Designing a minibinder against a Nudix hydrolase domain

A tryptophan sits on a loop of this target, next to a cluster of glutamates, with a tyrosine and a lysine on strands elsewhere in the site. The target is a Nudix hydrolase domain-containing protein from Thermosyntropha lipolytica, and the binder is a helical protein of 70 residues. All structures here are models, and every verdict on binding is a prediction drawn from the modeled interface, not a measurement.

Target sequence: MLQEKRVVTCFLESGGEILILRRSEQVGSYQGKWAGVSGYIDDTADKQALVEIEEETGLCGEDLRLIKRGKPLATEDEKLNVKWVVHPYLFHIKDRDKIKIDWEHKETKWIDPKEIDNYQTVPMLKETLARVYKS

Starting binder: NIIDEMIAVMERMLRELESKPDESEQHKNNIKLIRRFLSYLREMQSRGVTDPEELRKAYRRYRKIVQDVQ

A model of the two together, with the target as the first chain:
Amino acid sequence: MLQEKRVVTCFLESGGEILILRRSEQVGSYQGKWAGVSGYIDDTADKQALVEIEEETGLCGEDLRLIKRGKPLATEDEKLNVKWVVHPYLFHIKDRDKIKIDWEHKETKWIDPKEIDNYQTVPMLKETLARVYKS
Amino acid sequence: NIIDEMIAVMERMLRELESKPDESEQHKNNIKLIRRFLSYLREMQSRGVTDPEELRKAYRRYRKIVQDVQ
Repeated sequence: MLQEKRVVTCFLESGGEILILRRSEQVGSYQGKWAGVSGYIDDTADKQALVEIEEETGLCGEDLRLIKRGKPLATEDEKLNVKWVVHPYLFHIKDRDKIKIDWEHKETKWIDPKEIDNYQTVPMLKETLARVYKS
Repeated sequence: NIIDEMIAVMERMLRELESKPDESEQHKNNIKLIRRFLSYLREMQSRGVTDPEELRKAYRRYRKIVQDVQ
């Protein structure tokens, strides 16, 4: 049966645009696909959102303002034998120039949220974004 | 030390995966992921890395691989 895995997915917003990050060849799944800042929940989703943002972008608490926690959603991937339970977040950030990606991603892009369909993303990224971002 | 321990766990996980008659793409990806990380850890070991931040980042990556594979 599918293994349930709890993750956060965080969208960073600045100037009406959101950050998407392209997964590197060194990650465990969805290599080369576009995603938000994401990671496995160890303790609480709230704590993990901040941990992942700092690790994947270098931004810390004073750089961020939480805008919304979205209702979690589930998505299944039978090829990976997984049921993802995704906890969505939206944060505003002050300074795009502070972002420094790590080994988990190979590039970033700031996009108009409406353009998300133009990208090859991890499953349900658009639906995850919709939990925290209304146009 | 922590690098030696991470290598030992990764080697054990790799042996377990390689012993299974599983040809799924995820299984192959898991093996590839562990092999790549072992190469990285062995390079750290050969340099005698003691920097706490480097070790923390390696440990974070280690934890993610364990969670990916389980």

The binder's helix 2 lies along the target's Glu25 to Gly28 loop, while helix 3 faces the glutamates, Trp103, Tyr40 and Lys5. Each round modifies the best design so far, called the parent sequence.

Round 1 makes the swaps N30L and Q67H. Asn30 has no lasting target contact, while Gln67 rests on target Tyr40 and hydrogen-bonds through its backbone to Lys5. Computed binding goes up, and both swaps stay. His67 keeps those contacts and adds a hydrogen bond to target Asp42, a plausible source of the gain, though Leu30 also now grazes Gly28.

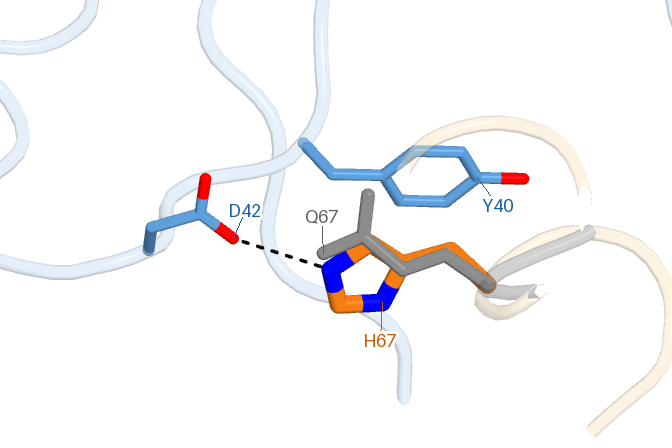
Q67H beside target Tyr40 and Asp42, with the old side chain gray, the new one orange and target residues blue. Only one of the repeated predictions is pictured each time, with dashes for its possible hydrogen bonds; some don't hold up in repeat predictions, and the text doesn't count them.

Round 2 tries L33Q and R36N in helix 2. Leu33 lies against target Gln26 and Val27, and Arg36 brushes Glu25 and Gln26. The pair is predicted to be deleterious and is dropped. Gln33 hydrogen-bonds to the target's Gly28 backbone and Asn36 loses touch, so the new bond may not repay the lost packing.

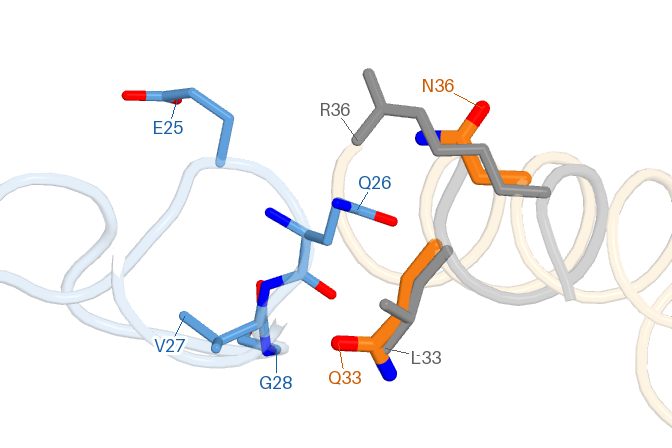
L33Q and R36N along target Glu25, Gln26, Val27 and Gly28.

Round 3 pairs L33K with K64Q, replacing the same leucine and a helix 3 lysine that forms salt bridges with target Glu52, Glu56 and Glu104. The calculation strongly disfavors this variant. It cannot be placed reliably on the target, so there are no contacts to show which swap matters.

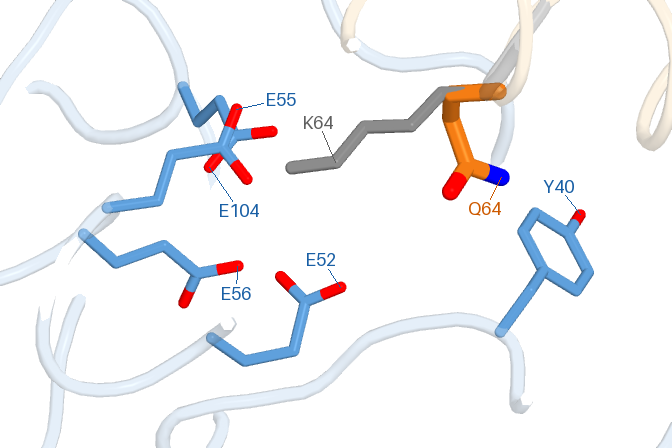
K64Q, overlaid on the parent's pose, near target Tyr40, Glu52, Glu55, Glu56 and Glu104.

Round 4 combines P21D, L30D, Q45R and H67R. Pro21 and Gln45 make no regular target contact, Leu30 grazes Gly28, and His67 engages Lys5, Tyr40 and Asp42. Computed binding falls sharply. Again no dependable bound arrangement emerges, and the cause stays unresolved.

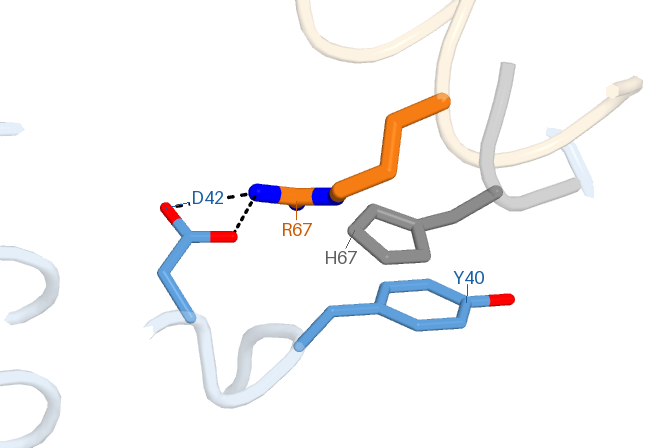
H67R near target Tyr40 and Asp42.

Round 5 tests D68K alone. Asp68, in helix 3, contacts target Gly28 and Tyr40, hydrogen-bonding to the tyrosine and, through its backbone, to Lys5. A much weaker binder is expected. The model finds no convincing placement, perhaps because a long, positive side chain cannot replace a short hydrogen-bond acceptor so near the target's Lys5.

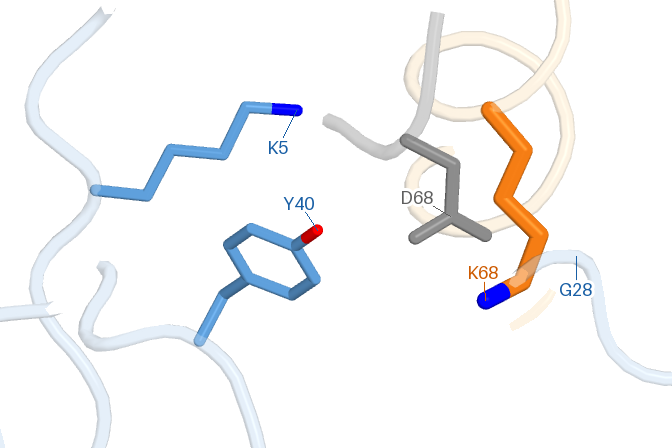
D68K among target Lys5, Gly28 and Tyr40.

Round 6 brings L33M and K64R, at the leucine on the target's Gln26 and Val27 and the lysine among its glutamates. Computed binding goes down, so the round 1 design remains the parent sequence. Met33 shifts toward target Gly28. Arg64 keeps the salt bridges and reaches Tyr40 and the Ser38 backbone, but it also nears target Arg23, where repulsion may offset these additions.

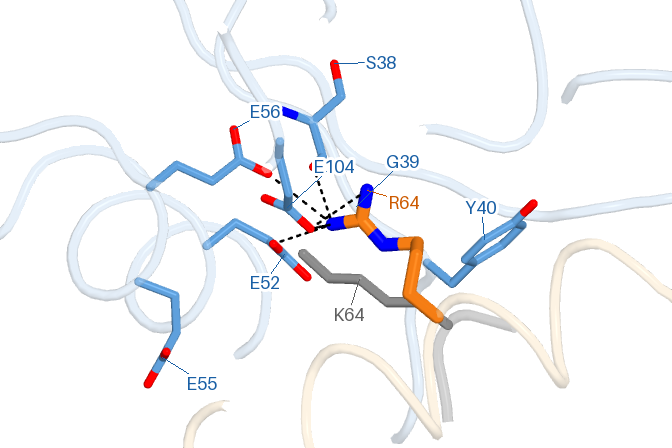
K64R with target Ser38, Tyr40, Glu52, Glu56 and Glu104.

Round 7 makes the single swap Q26H in helix 2. The binder's Gln26 leans on target Leu80 and hydrogen-bonds to the Gly28 backbone. The swap is predicted to be beneficial and joins the parent sequence. His26 retains only the Leu80 contact. A flat ring may suit that nonpolar neighbor, but the contacts alone do not explain the gain.

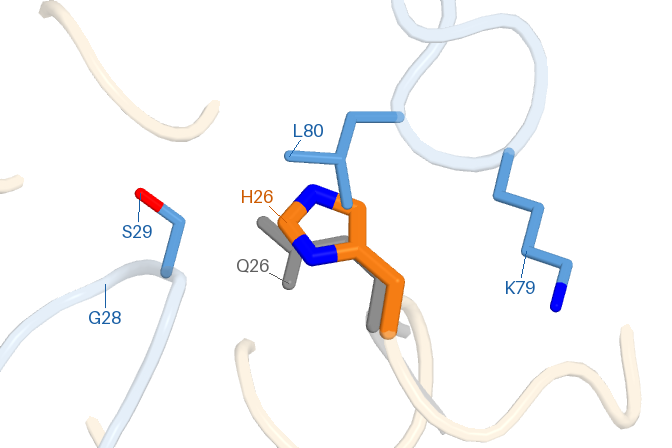
Q26H beside target Gly28, Ser29, Lys79 and Leu80.

Round 8 applies K57Q and R61K in helix 3. Lys57 has no persistent partner, and Arg61 lies on target Trp103. The result is expected to be a weaker binder and is set aside. Gln57 stays clear of the target and Lys61 still meets the tryptophan, but the binder's Arg60 loses its bridges to Glu52 and Glu56. That loss may contribute, as may the absence of arginine's flat guanidinium group, which suits aromatic rings.

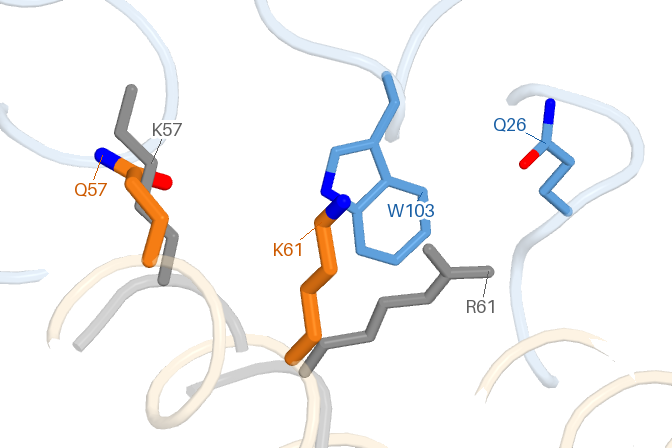
R61K and K57Q, with target Gln26 and Trp103.

Round 9 introduces N29H, K57Q, K64N and Q70R. Asn29 skims target Gln31, Lys57 is unengaged, Lys64 bridges Glu52 and Glu104 and touches Trp103, and Gln70 makes a backbone hydrogen bond to Lys5. The calculation favors the set, which becomes the parent sequence. His29 fits against target Gly28 and Gln31, hydrogen-bonding to Gln31 and the backbones of Glu25 and Val27, and His26 gains a bond to the Gly28 backbone. The other new residues make only glancing contact. The tighter hold on this loop probably outweighs the lost salt bridges, though no swap is isolated.

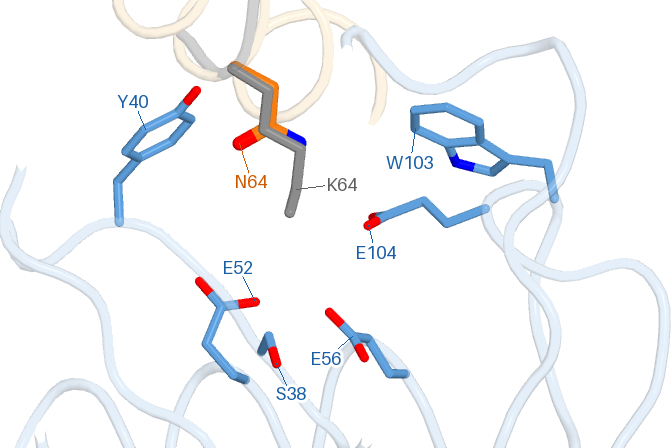
K64N near target Tyr40, Glu52, Glu56, Trp103 and Glu104.

Round 10 tries L30S, R36H, R63Y and D68E. Leu30 and Arg36 lightly touch the target loop, Arg63 bridges Asp42 and Glu52 and bonds to the Tyr40 backbone, and Asp68 holds Lys5 and Tyr40. The combination is predicted to be strongly deleterious. Ser30 and His36 lose contact, Tyr63 keeps the backbone bond without the bridges, and the longer Glu68 reaches target Ser29. The binder's His29, Arg60 and His67 each lose an interaction too, suggesting a widely disturbed fit.

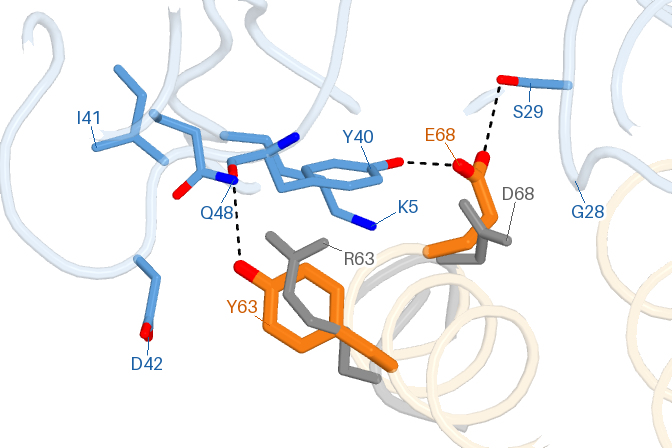
D68E and R63Y with target Lys5, Ser29, Tyr40 and Asp42.

Round 11 makes R36V, R56F, Q57K and R63Q. Arg36 and Gln57 are marginal contacts, while Arg56 bridges target Glu55 and Arg63 bridges Asp42 and Glu52. Computed binding declines. Of the new residues only Gln63 reaches the target, faintly at Asp42, and the binder's Arg60 lets go of Glu56 and Glu104. Poorer charge pairing is the likely cost.

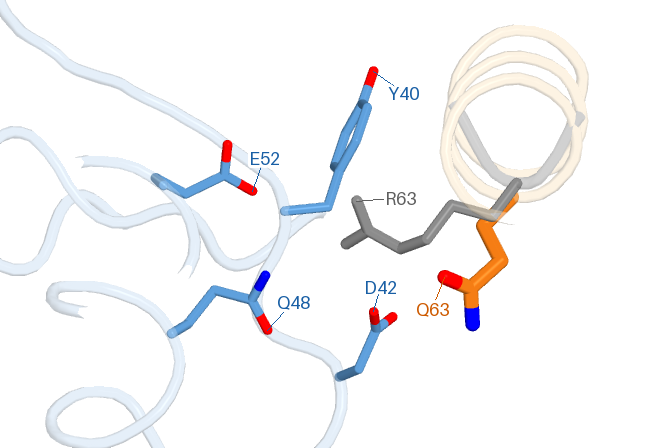
R63Q near target Tyr40, Asp42, Gln48 and Glu52.

Round 12 takes L33M, R36Y, R56Y and R63K. Leu33 and, lightly, Arg36 touch target Gln26, while Arg56 and Arg63 hold their acidic partners. This variant is disfavored. Met33 moves to target Gly28, Tyr36 lies on Gln26, Tyr56 hydrogen-bonds to Glu55, and Lys63 bridges only Asp42. Despite new contacts at the binder's Arg60 and Asn64, His26 and His29 each lose a bond to the target loop's backbone, which may tip the balance.

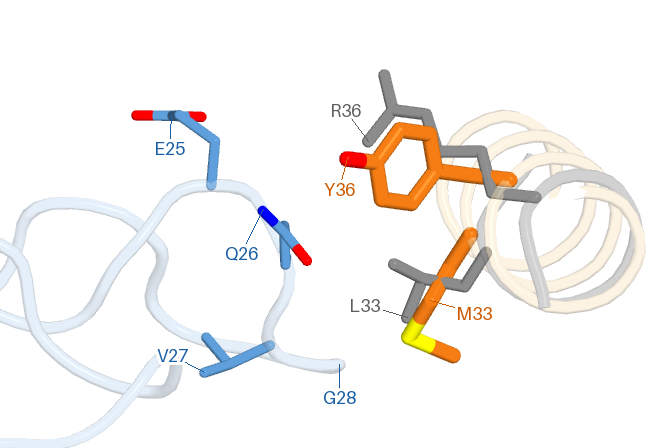
L33M and R36Y along target Glu25, Gln26, Val27 and Gly28.

Round 13 combines R36K, R61N, N64D and R70F. Arg61 rests on target Trp103, while Arg36 grazes Gln26, Asn64 grazes Tyr40 and Glu104, and Arg70 grazes Gln3 and Lys5. Binding is computed to drop steeply. Lys36 bonds to target Gln26 and Phe70 stays peripheral, but Asn61 leaves the tryptophan and Asp64 puts negative charge beside Glu104. Either of these could hurt.

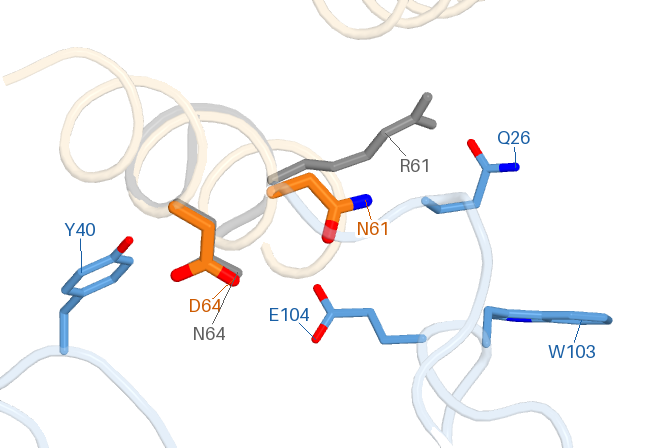
N64D and R61N with target Gln26, Tyr40, Trp103 and Glu104.

Round 14 pairs L30T, at the light contact with target Gly28, with R61V, at the contact with Trp103. The prediction is a weaker binder. Neither new side chain holds onto the target, and the binder's His29 stops packing against Gly28. Valine is probably too short to reach the tryptophan.

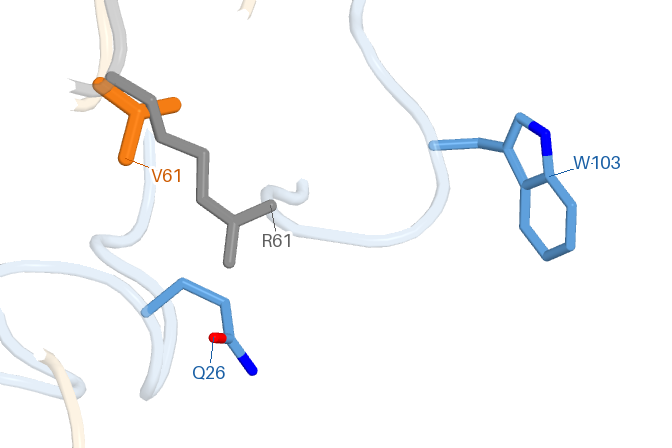
R61V near target Gln26 and Trp103.

Round 15 tests L30A, R36P, R60M and D68E. Leu30 and Arg36 skim the target loop, Arg60 bridges Glu52, Glu55, Glu56 and Glu104, and Asp68 holds Lys5 and Tyr40. The calculation weighs heavily against the set. Glu68 keeps those partners, but Met60 merely rests on Glu55, Ala30 and Pro36 make no contact, and the binder's His26 and His29 lose bonds. Both the missing charge and a helix-distorting proline are plausible causes.

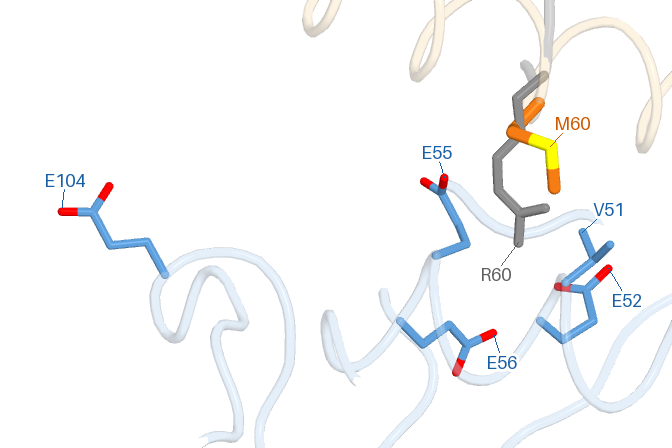
R60M among target Glu52, Glu55, Glu56 and Glu104.

Round 16 makes R60E alone, replacing the arginine at the center of the target's glutamates. Computed binding goes far down. Glu60 still touches Glu55 but sets its negative charge against both Glu52 and Glu55. With the methionine variant, this suggests that the position needs positive charge as well as bulk.

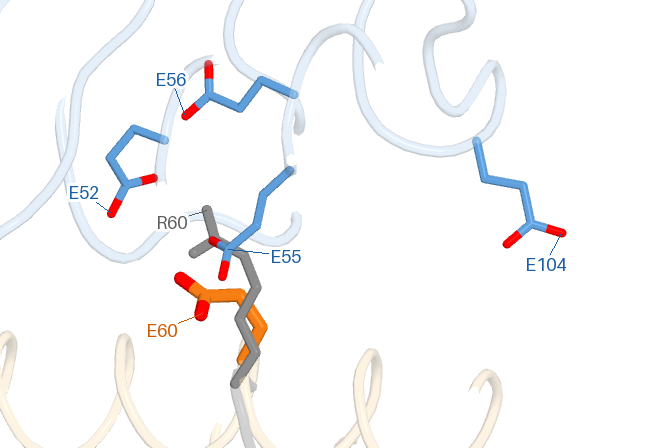
R60E facing target Glu52, Glu55, Glu56 and Glu104.

The best design is the one from round 9, carrying Q26H, N29H, N30L, K57Q, K64N, Q67H and Q70R. It is predicted to bind much more strongly than the start, and its interface is modeled with confidence.

Final binder: NIIDEMIAVMERMLRELESKPDESEHHKHLIKLIRRFLSYLREMQSRGVTDPEELRQAYRRYRNIVHDVR

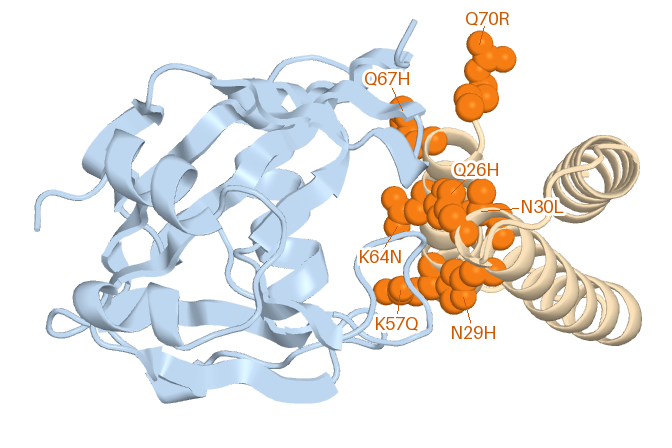
The final complex, with the target pale blue, the binder pale orange and side chains that differ from the start as orange spheres.

For this target, the predictions favor positive charge facing the acidic patch, above all the binder's Arg60, supported by Arg56 at Glu55 and Arg63 at Asp42 and Glu52. They favor arginine at binder position 61 against Trp103, and His67 and a short, acidic Asp68 around the target's Lys5 and Tyr40. In helix 2, the preferred residues are His26 against target Leu80, His29 hydrogen-bonding to the loop backbone, and a nonpolar Leu33 against target Gln26. Only the preferences at binder positions 26, 60 and 68 rest on single swaps. The calculations argue against charge reversal at 60 or 68 and, less directly, against an acid at 64, a short side chain at 61, and new contacts gained at the expense of existing loop hydrogen bonds or Arg60's salt bridges.